# Mutations in an antibody Fv modelled against S-adenosylmethionine decarboxylase

The target is S-adenosylmethionine decarboxylase from Flavobacteriaceae, possibly a single domain of it: MEKKLNYTEVQPQMFHYETWVDTANENILKDLLEKIIISSGFTVVSFSEHYFPVKGYTCIWLLAESHVALHTFPEKETSFVQVSSCNSEKLELFKQAPFLNTL

The starting Fv, numbered sequentially along each chain, is: VH: EVQLEESGGGLVTPGGSLRLSCAASGYDAELAIDSWVRQTPEKRLEWVAFILDVVGYTSYPDTVKGRFTISRDDAKNTLYLQMSSLQSEDTAMYYCTRTEGLGYMYWGRGTTLTVSS VL: QAVVTQESALTTSPGETVTLTCRSSTGAVTDGNFANWVQEKPDHLFTGLIGATNNRQAGVPVRFSGSLIGGKAALTITGAQTEDEAIYFCALQYKKRLVFGGGTKLTVL

A model of the two together, with the target as the first chain:
């Protein structure tokens, strides 16, 4: 251990995960991601979305202490998924569910 | 516990059609991957279709694409594999599988398809 | 396309530790391949053992463990028993497809 944090230097930690999938179908991805989010133990606080003419779809789930973002790129038939959370256990459950990687 | 039972196998001549069924029970999870996997006479395992249960996304290897269709009847808790244009290379033991949770895979006992003149 | 390769056969003895491996032709196996291990016993009885690299299924003895070692997926049996004699398949998830290895026949003498 190179460095030991003490209680006066404790910093919040954020954990991150990102992946690409080989589809731009936002309806499939929204439904799948919401179910993975819930099954991983996250609580959905709010949801925001926007359709960009010609350029794709973007949405974000605001979760308790976390978020998940989706960006589709229809011209490339691909999408980007990003998760940030201070809860490493829930993030690990999200990452270990094989369903997103089937796309 | 997930339990799977296949049926509908048999003897078919080349070019024929057949539908396999898989009765399922004991589901714990809403989100799953349901699959058909075959074991050839050479003892190789080959995936031939999957459906991502809750969203209905399907995928097939090139060897069967266009000839095989996977589907589900949620009311009957039954998975199907509709096969057409069958060839001798399709002869195998066919298993349905279900993957849920952290990749937990469940298998049925299989049903035999023989494609022969 | 991707080829998944396993040892064709391994022999061990009761009480020994044995490790089976699963290699991808496309590169190192990672957690993103969600390695799955399945046991086949006589009369076509297939049982899932390990999912997503290292998650033991319910009812699977604790002597079975999954890991990634040296860019391969690995199934380790710590303290092999005579009933572990079986054929073991690994499967790796790629986008839009699932690929099985050729299977390892484990003999326990």
């Amino acid at each position: 251990m190179e460095k030991k944090l003490n209680y006066t230097e404790v910093q919040p930690q954020m954990f991150h995960y990102e992946t690409w999938v080989d589809t731009a179908n936002e309806n499939i991805l929204k439904d799948l991601l919401e179910k993975i989010i819930i099954s991983s133990g996250f609580t959905v606080v709010s949801f925001s979305e926007h359709y960009f003419p010609v350029k794709g779809y973007t949405c974000i789930w605001l979760l308790a202490e976390s978020h998940v973002a989706l960006h589709t790129f229809p011209e490339k038939e691909t999408s980007f998924v990003q998760v940030s959370s201070c809860n490493s256990e829930k993030l690990e459950l999200f990452k270990q569910a094989p369903f997103l990687n089937t796309l | 516990e997930v339990q799977l039972e296949e049926s509908g196998g048999g003897l078919v001549t080349p070019g024929g059609s057949l539908r396999l069924s898989c009765a399922a029970s004991g589901y714990d999870a809403e989100l799953a991957i349901d699959s058909w996997v075959r074991q050839t006479p050479e003892k190789r395992l080959e995936w031939v279709a999957f459906i991502l249960d809750v969203v209905g996304y399907t995928s097939y290897p090139d060897t069967v694409k266009g000839r095989f269709t996977i589907s589900r009847d949620d009311a009957k808790n039954t998975l199907y594999l509709q096969m057409s244009s069958l060839q001798s290379e399709d002869t195998a033991m066919y298993y349905c599988t279900r993957t849920e949770g952290l990749g937990y895979m469940y298998w049925g006992r299989g049903t035999t398809l023989t494609v022969s003149s | 396309q991707a080829v998944v390769t396993q040892e064709s056969a391994l022999t061990t003895s009761p009480g020994e530790t044995v490790t089976l491996t699963c290699r991808s032709s496309t590169g190192a196996v990672t957690d993103g391949n969600f390695a799955n291990w399945v046991q086949e016993k006589p009369d076509h009885l297939f049982t899932g053992l390990i999912g997503a690299t290292n998650n033991r299924q319910a009812g699977v003895p604790v002597r079975f463990s999954g890991s990634l070692i040296g860019g391969k997926a690995a199934l380790t049996i710590t303290g092999a028993q005579t009933e572990d004699e079986a054929i073991y398949f690994c499967a790796l998830q790629y986008k839009k497809r699932l690929v099985f290895g050729g299977g390892t026949k484990l003999t326990v003498l």

All structures and effects on binding described here are a model's predictions, plausible estimates rather than measurements.

## Light K95Q

Light K95, in CDR-L3, hydrogen-bonds to the backbone of target W20 and rests against D22 and L103. With glutamine here, predicted affinity falls. The hydrogen bond and D22 contact survive, but the L103 contact does not. Losing a positive charge beside the acidic D22 probably contributes.

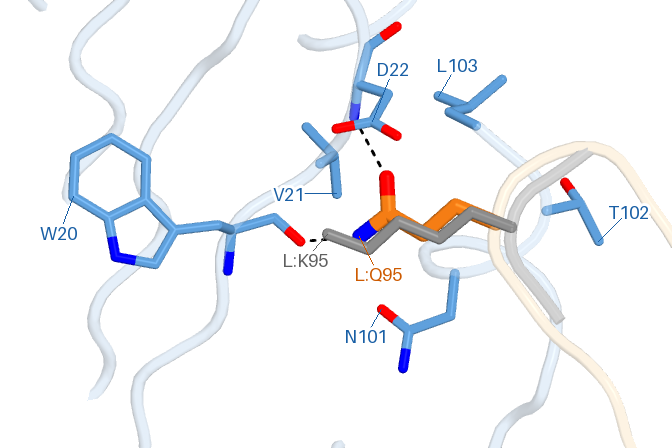
Light K95Q near target W20, D22 and L103, with the old side chain gray, the new one orange and target residues blue. Here and below, any dashes link polar atoms that lie close in one sampled model; the text counts only contacts that most of the models share.

## Heavy V55W

Heavy V55, in CDR-H2, lies against I28, D31 and L32 of a target helix. Predicted binding is weaker for the tryptophan mutant. The ring touches target N27 and I28 and hydrogen-bonds to the N27 backbone, but leaves D31 and L32, suggesting that it is too large for valine's place.

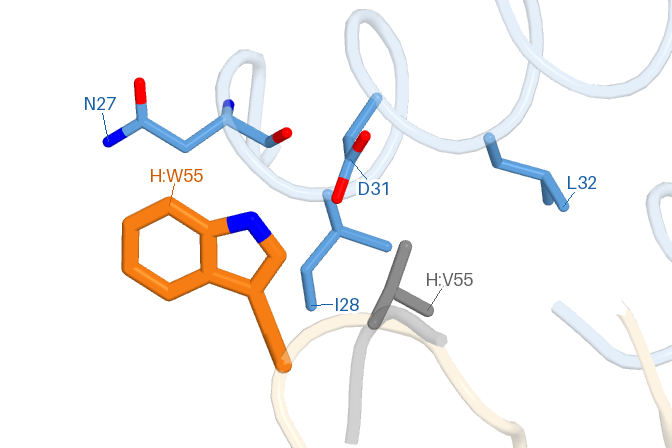
Heavy V55W beside target N27, I28, D31 and L32.

## Light K95V

Valine replaces the lysine that reaches target W20, D22 and L103. Predicted affinity falls sharply. Only the D22 contact remains, and neighbouring light K96 stops packing against that residue. Valine lacks both the charge and the side-chain hydrogen bond, which may explain why it costs more than glutamine.

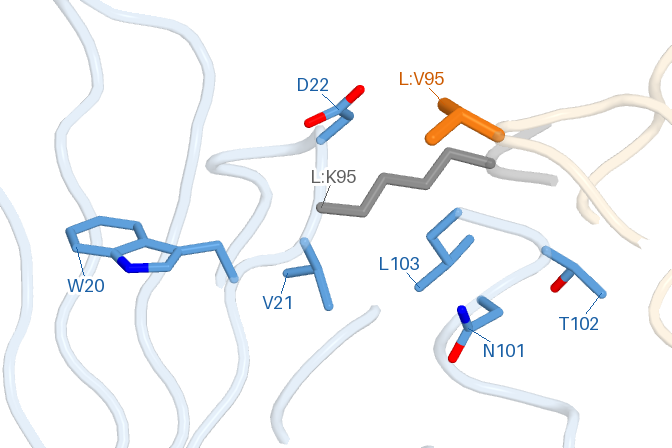
Light K95V with target W20, D22 and L103.

## Light K96Y

Light K96 touches target D22, hydrogen-bonds to its backbone, and pairs its own backbone with that of T102. Tyrosine makes predicted binding weaker. It hydrogen-bonds to D22 and reaches L103, but the backbone pairing disappears and light K95 loses L103. A second lysine presumably suits this acidic spot better than a neutral ring.

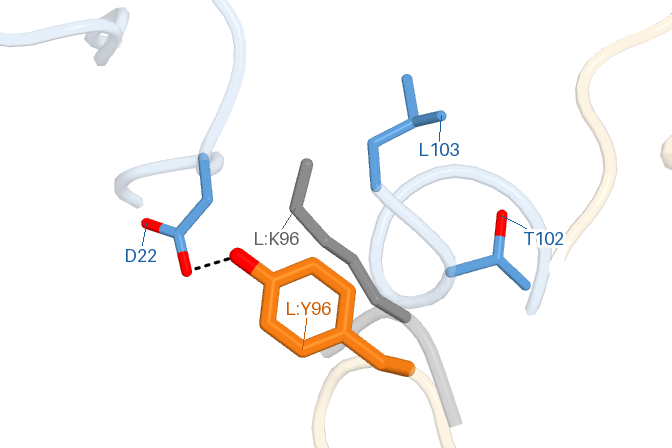
Light K96Y near target D22, T102 and L103.

## Heavy L52Y

Heavy L52, in CDR-H2, contacts the hydrophobic target residues L32 and F99. Mutation to tyrosine brings a large fall in predicted affinity. The ring adds an L103 contact and a hydrogen bond to the F99 backbone, yet light K95 loses L103 and light K96 loses packing with D22. The extra bulk may disturb the seating of CDR-L3.

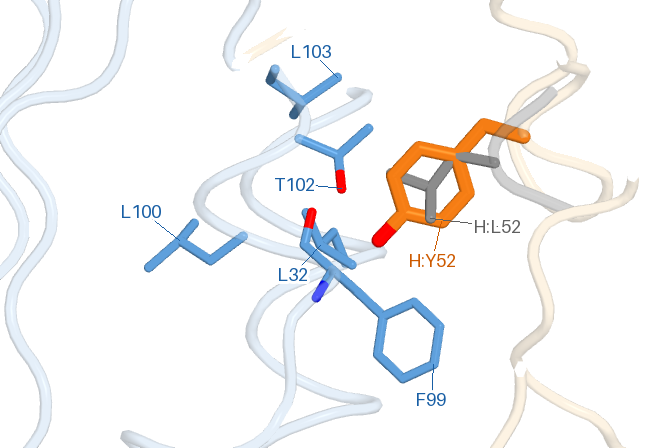
Heavy L52Y among target L32, F99 and L103.

## Heavy G103F

Heavy G103, in CDR-H3, only grazes target P98. With phenylalanine, predicted binding is much weaker. The ring settles against P98, while light K95 loses target L103. These changes seem small for such a penalty; the loop may need glycine's size or backbone freedom.

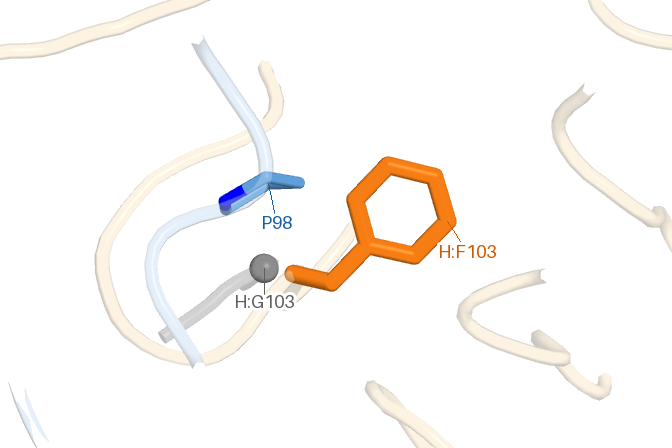
Heavy G103F next to target P98.

## Heavy L52I

The leucine against target L32 and F99 becomes its isomer, isoleucine. Predicted affinity is essentially unchanged, and the parent sequence is retained. Both contacts persist, while heavy I33 shifts from target T102 to P98. Size and hydrophobicity appear to matter more here than branching.

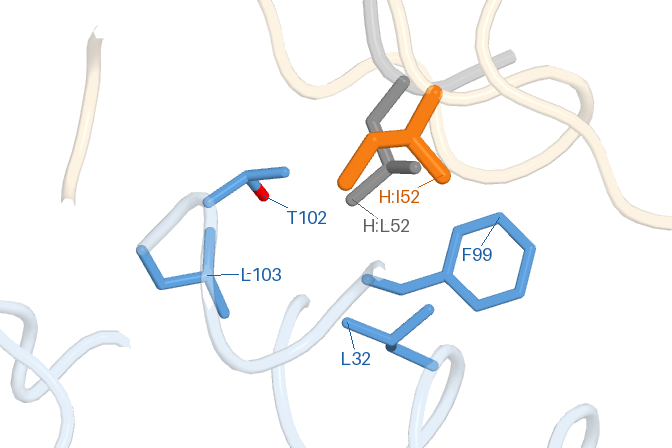
Heavy L52I with target L32 and F99.

## Light F34I/N55T

Light F34, in CDR-L1, covers target K95 through P98 and N101, while light N55, in CDR-L2, hydrogen-bonds to Q96. The double mutant has about the same predicted affinity and is not kept. Isoleucine holds only P98 and N101, and threonine scarcely reaches Q96. New contacts, from heavy I33 to P98 and light Q93 to N101, may compensate.

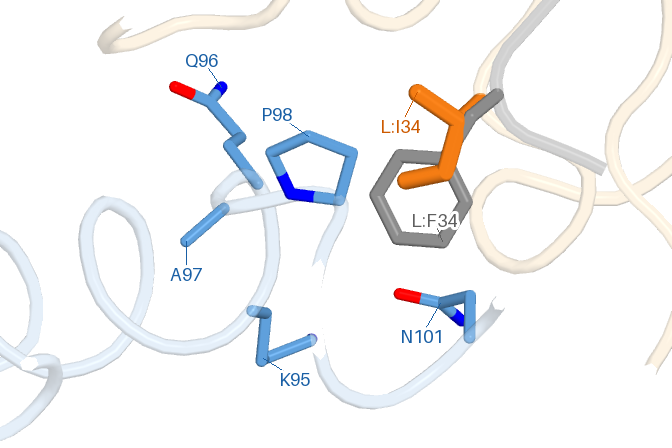
Light F34I alongside target Q96, P98 and N101.

## Heavy L31R

Heavy L31, in CDR-H1, nestles among target L32, K35, I36 and F99. Predicted affinity falls steeply with arginine. The mutant cannot be placed reliably on the target, so its contacts are unknown. A positive charge would plausibly be unwelcome in a hydrophobic patch bordered by lysine.

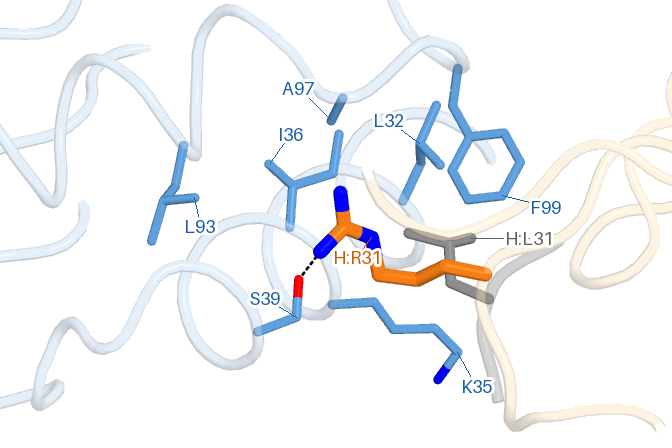
Heavy L31R with target L32, K35, I36 and F99.

## Heavy L52N

Asparagine takes the place of the leucine touching target L32 and F99. Predicted binding becomes far weaker, and the binding geometry is uncertain. Burying a polar amide is probably costly. Together with the tyrosine and isoleucine mutants, this points to a need for a medium-sized aliphatic residue.

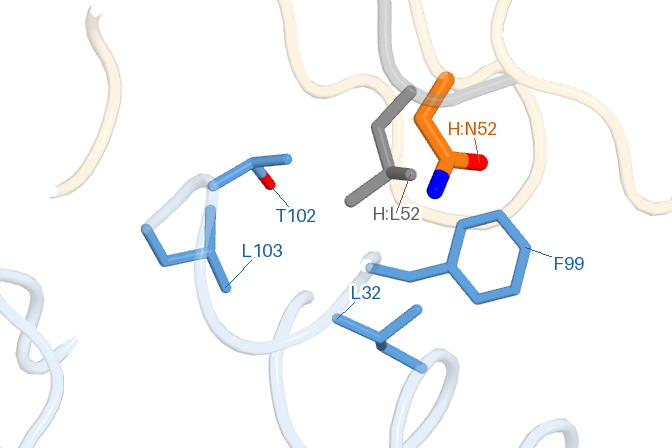
Heavy L52N, overlaid on the parent's pose, near target L32 and F99.

## Heavy L52I/light G32S

The isoleucine mutation beside target L32 and F99 is combined with serine at light G32, which brushes N101. Predicted binding holds roughly steady, and the parent sequence stays. Isoleucine now meets the target only lightly, and serine remains marginal. As heavy L52I alone is also neutral, serine seems to add little.

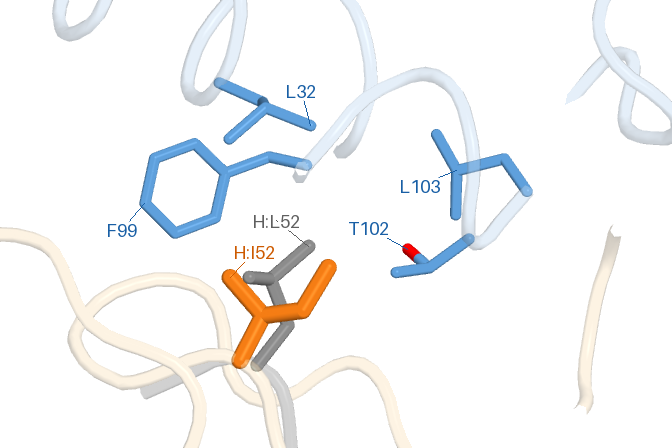
Heavy L52I near target L32, F99, T102 and L103.

## Heavy A29P

Heavy A29, in CDR-H1, has no persistent contact with the target. With proline, predicted affinity rises, and this mutant becomes the parent sequence. Proline makes no lasting contact either. Heavy I33 gains target P98 and light Q93 hydrogen-bonds to the P98 backbone, but both changes also occur in mutants that bring no benefit. The contacts thus leave the gain unexplained, though proline may stiffen the loop carrying heavy E30 and L31.

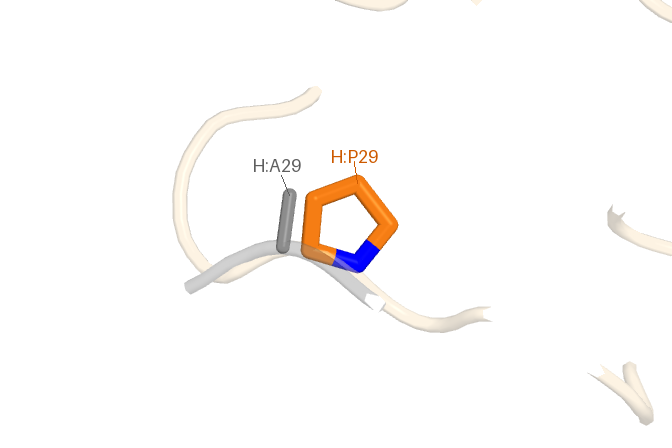
Heavy A29P, with no target residue close enough to be drawn.

## Light F34R

In the new parent sequence, light F34 lies across target Q96, A97, P98 and N101. The arginine mutant shows weaker predicted binding. It hydrogen-bonds to the Q96 backbone but gives up A97, and across the interface heavy E30 and L31 lose packing with target K35 and I36, respectively. The long, charged side chain may shift the whole Fv.

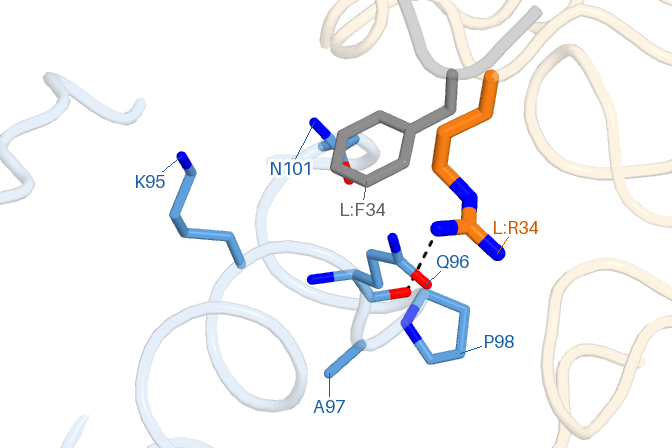
Light F34R beside target Q96, A97, P98 and N101.

## Light K96L

Light K96 now touches target D22 and L103 and hydrogen-bonds to the backbones of D22 and T102. Leucine causes predicted affinity to fall markedly. It retains only a nonpolar contact with T102, and heavy V55 loses target L32. Tyrosine at least bonds to D22, so the larger penalty here probably reflects the loss of all polar anchoring.

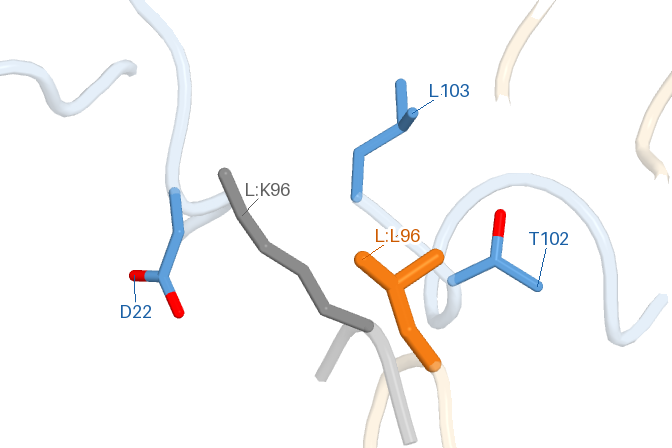
Light K96L with target D22, T102 and L103.

## Heavy G101M

Heavy G101, in CDR-H3, makes only glancing contact with target F99. Predicted binding is stronger with methionine, and the mutation joins the parent sequence. The new side chain reaches target S39, A97 and F99 without costing other contacts. Flexible and nonpolar, it appears to fill space that glycine leaves empty.

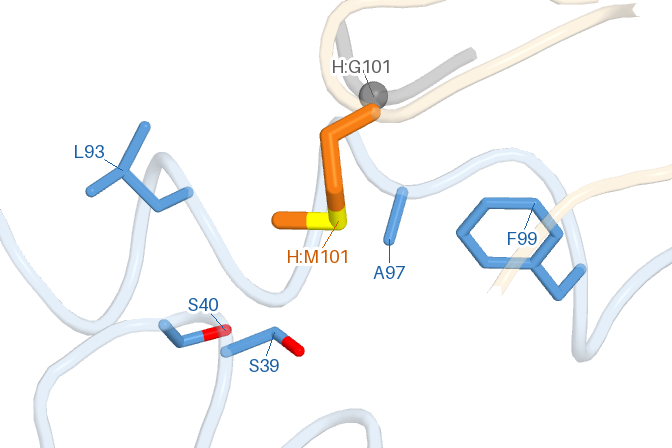
Heavy G101M near target S39, A97 and F99.

## Heavy A32I/G103W

Heavy A32 skims target F99, and heavy G103 skims Q96 and P98. Enlarging both makes predicted binding much weaker. Isoleucine gains nothing. Tryptophan lies against Q96 and P98 and hydrogen-bonds to the Q96 backbone, but light F34 loses A97 and P98, and light Q93 loses its bond to P98. Crowding by tryptophan would agree with the heavy G103F result, although this mutant cannot separate the two mutations.

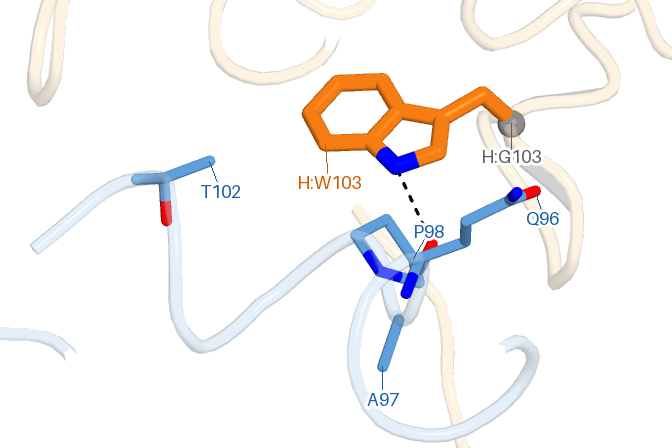
Heavy G103W beside target Q96, A97 and P98.

## Heavy D28T/I33K

In CDR-H1, heavy D28 makes no lasting target contact, while heavy I33 touches target P98 and F99. Predicted affinity rises, and both mutations are carried forward. Threonine stays clear of the target, and lysine keeps only F99, presumably through its aliphatic stem. Heavy M101 trades F99 for L93, heavy L52 loses L32, and light Q93 exchanges its P98 bond for contact with T102. These shifts offer no clear explanation, and neither mutation can be credited alone.

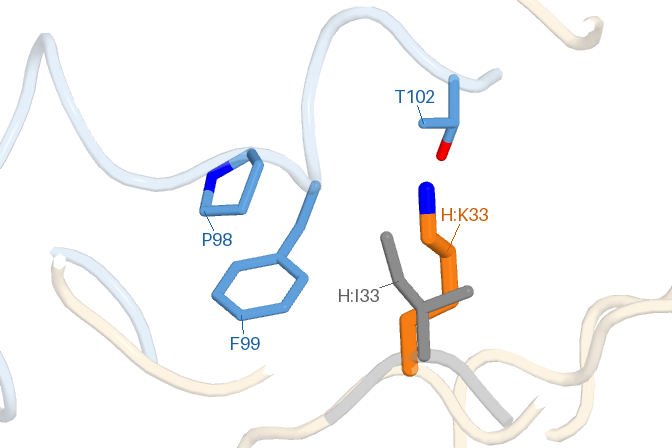
Heavy I33K near target P98, F99 and T102.

## Heavy K33L/light F34H

Heavy K33 rests on target F99, and light F34 on Q96, A97 and P98. Predicted affinity barely moves, so the parent sequence stands. Leucine keeps F99, and histidine hydrogen-bonds to the backbones of target K95, Q96 and A97. These gains may be offset as heavy E30 loses its salt bridge to K35 and heavy M101 and L102 leave L93.

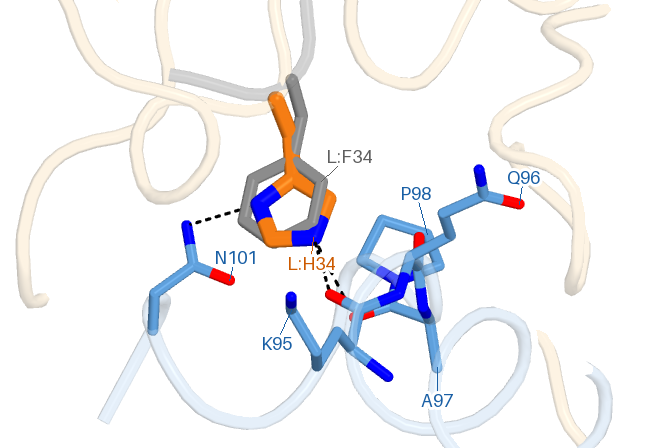
Light F34H alongside target K95, Q96, A97 and P98.

## The final design and what the target favors

The best design carries heavy D28T/A29P/I33K/G101M. Its predicted binding is much stronger than that of the starting Fv, and its interface is modelled with confidence.

Its sequence is: VH: EVQLEESGGGLVTPGGSLRLSCAASGYTPELAKDSWVRQTPEKRLEWVAFILDVVGYTSYPDTVKGRFTISRDDAKNTLYLQMSSLQSEDTAMYYCTRTEMLGYMYWGRGTTLTVSS VL: QAVVTQESALTTSPGETVTLTCRSSTGAVTDGNFANWVQEKPDHLFTGLIGATNNRQAGVPVRFSGSLIGGKAALTITGAQTEDEAIYFCALQYKKRLVFGGGTKLTVL

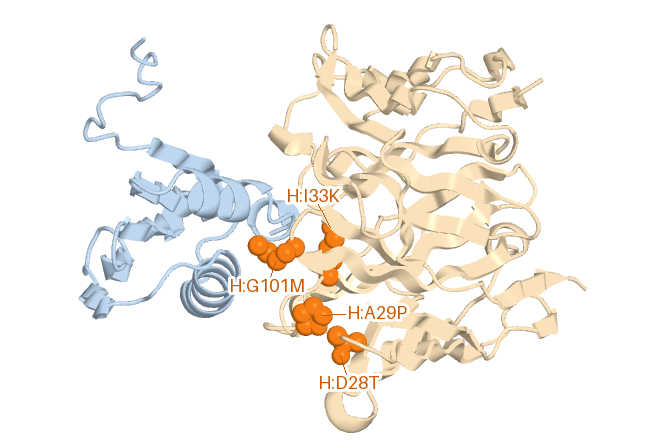
The final complex, with the target pale blue, the binder pale orange and the side chains that differ from the start as orange spheres.

The predictions favor aliphatic heavy-chain residues over the hydrophobic surface formed by target I28, L32, I36, L93 and F99. This means leucine at heavy 31, leucine or isoleucine at 52, compact valine at 55, and methionine at 101, which finally reaches target S39, L93 and A97. Heavy E30 borders this surface with a salt bridge to target K35, although it is never mutated. Behind the interface, proline is favored at heavy 29, and heavy D28T/I33K is supported as a pair.

On the light chain, the predictions favor lysines at 95 and 96 near target D22. Light K95 forms a salt bridge with it in the final model; light K96 is no longer among the main contacts there, but both earlier replacements lower predicted affinity. Light 34, over target Q96 to P98, seems more permissive, accepting isoleucine or histidine in double mutants.

The changes to avoid are arginine at heavy 31 or light 34, asparagine or tyrosine at heavy 52, large rings at heavy 55 or 103, and neutral replacements for the two CDR-L3 lysines. Extra hydrogen bonds alone do not promise stronger predicted binding, since several mutants gain one while losing contacts elsewhere.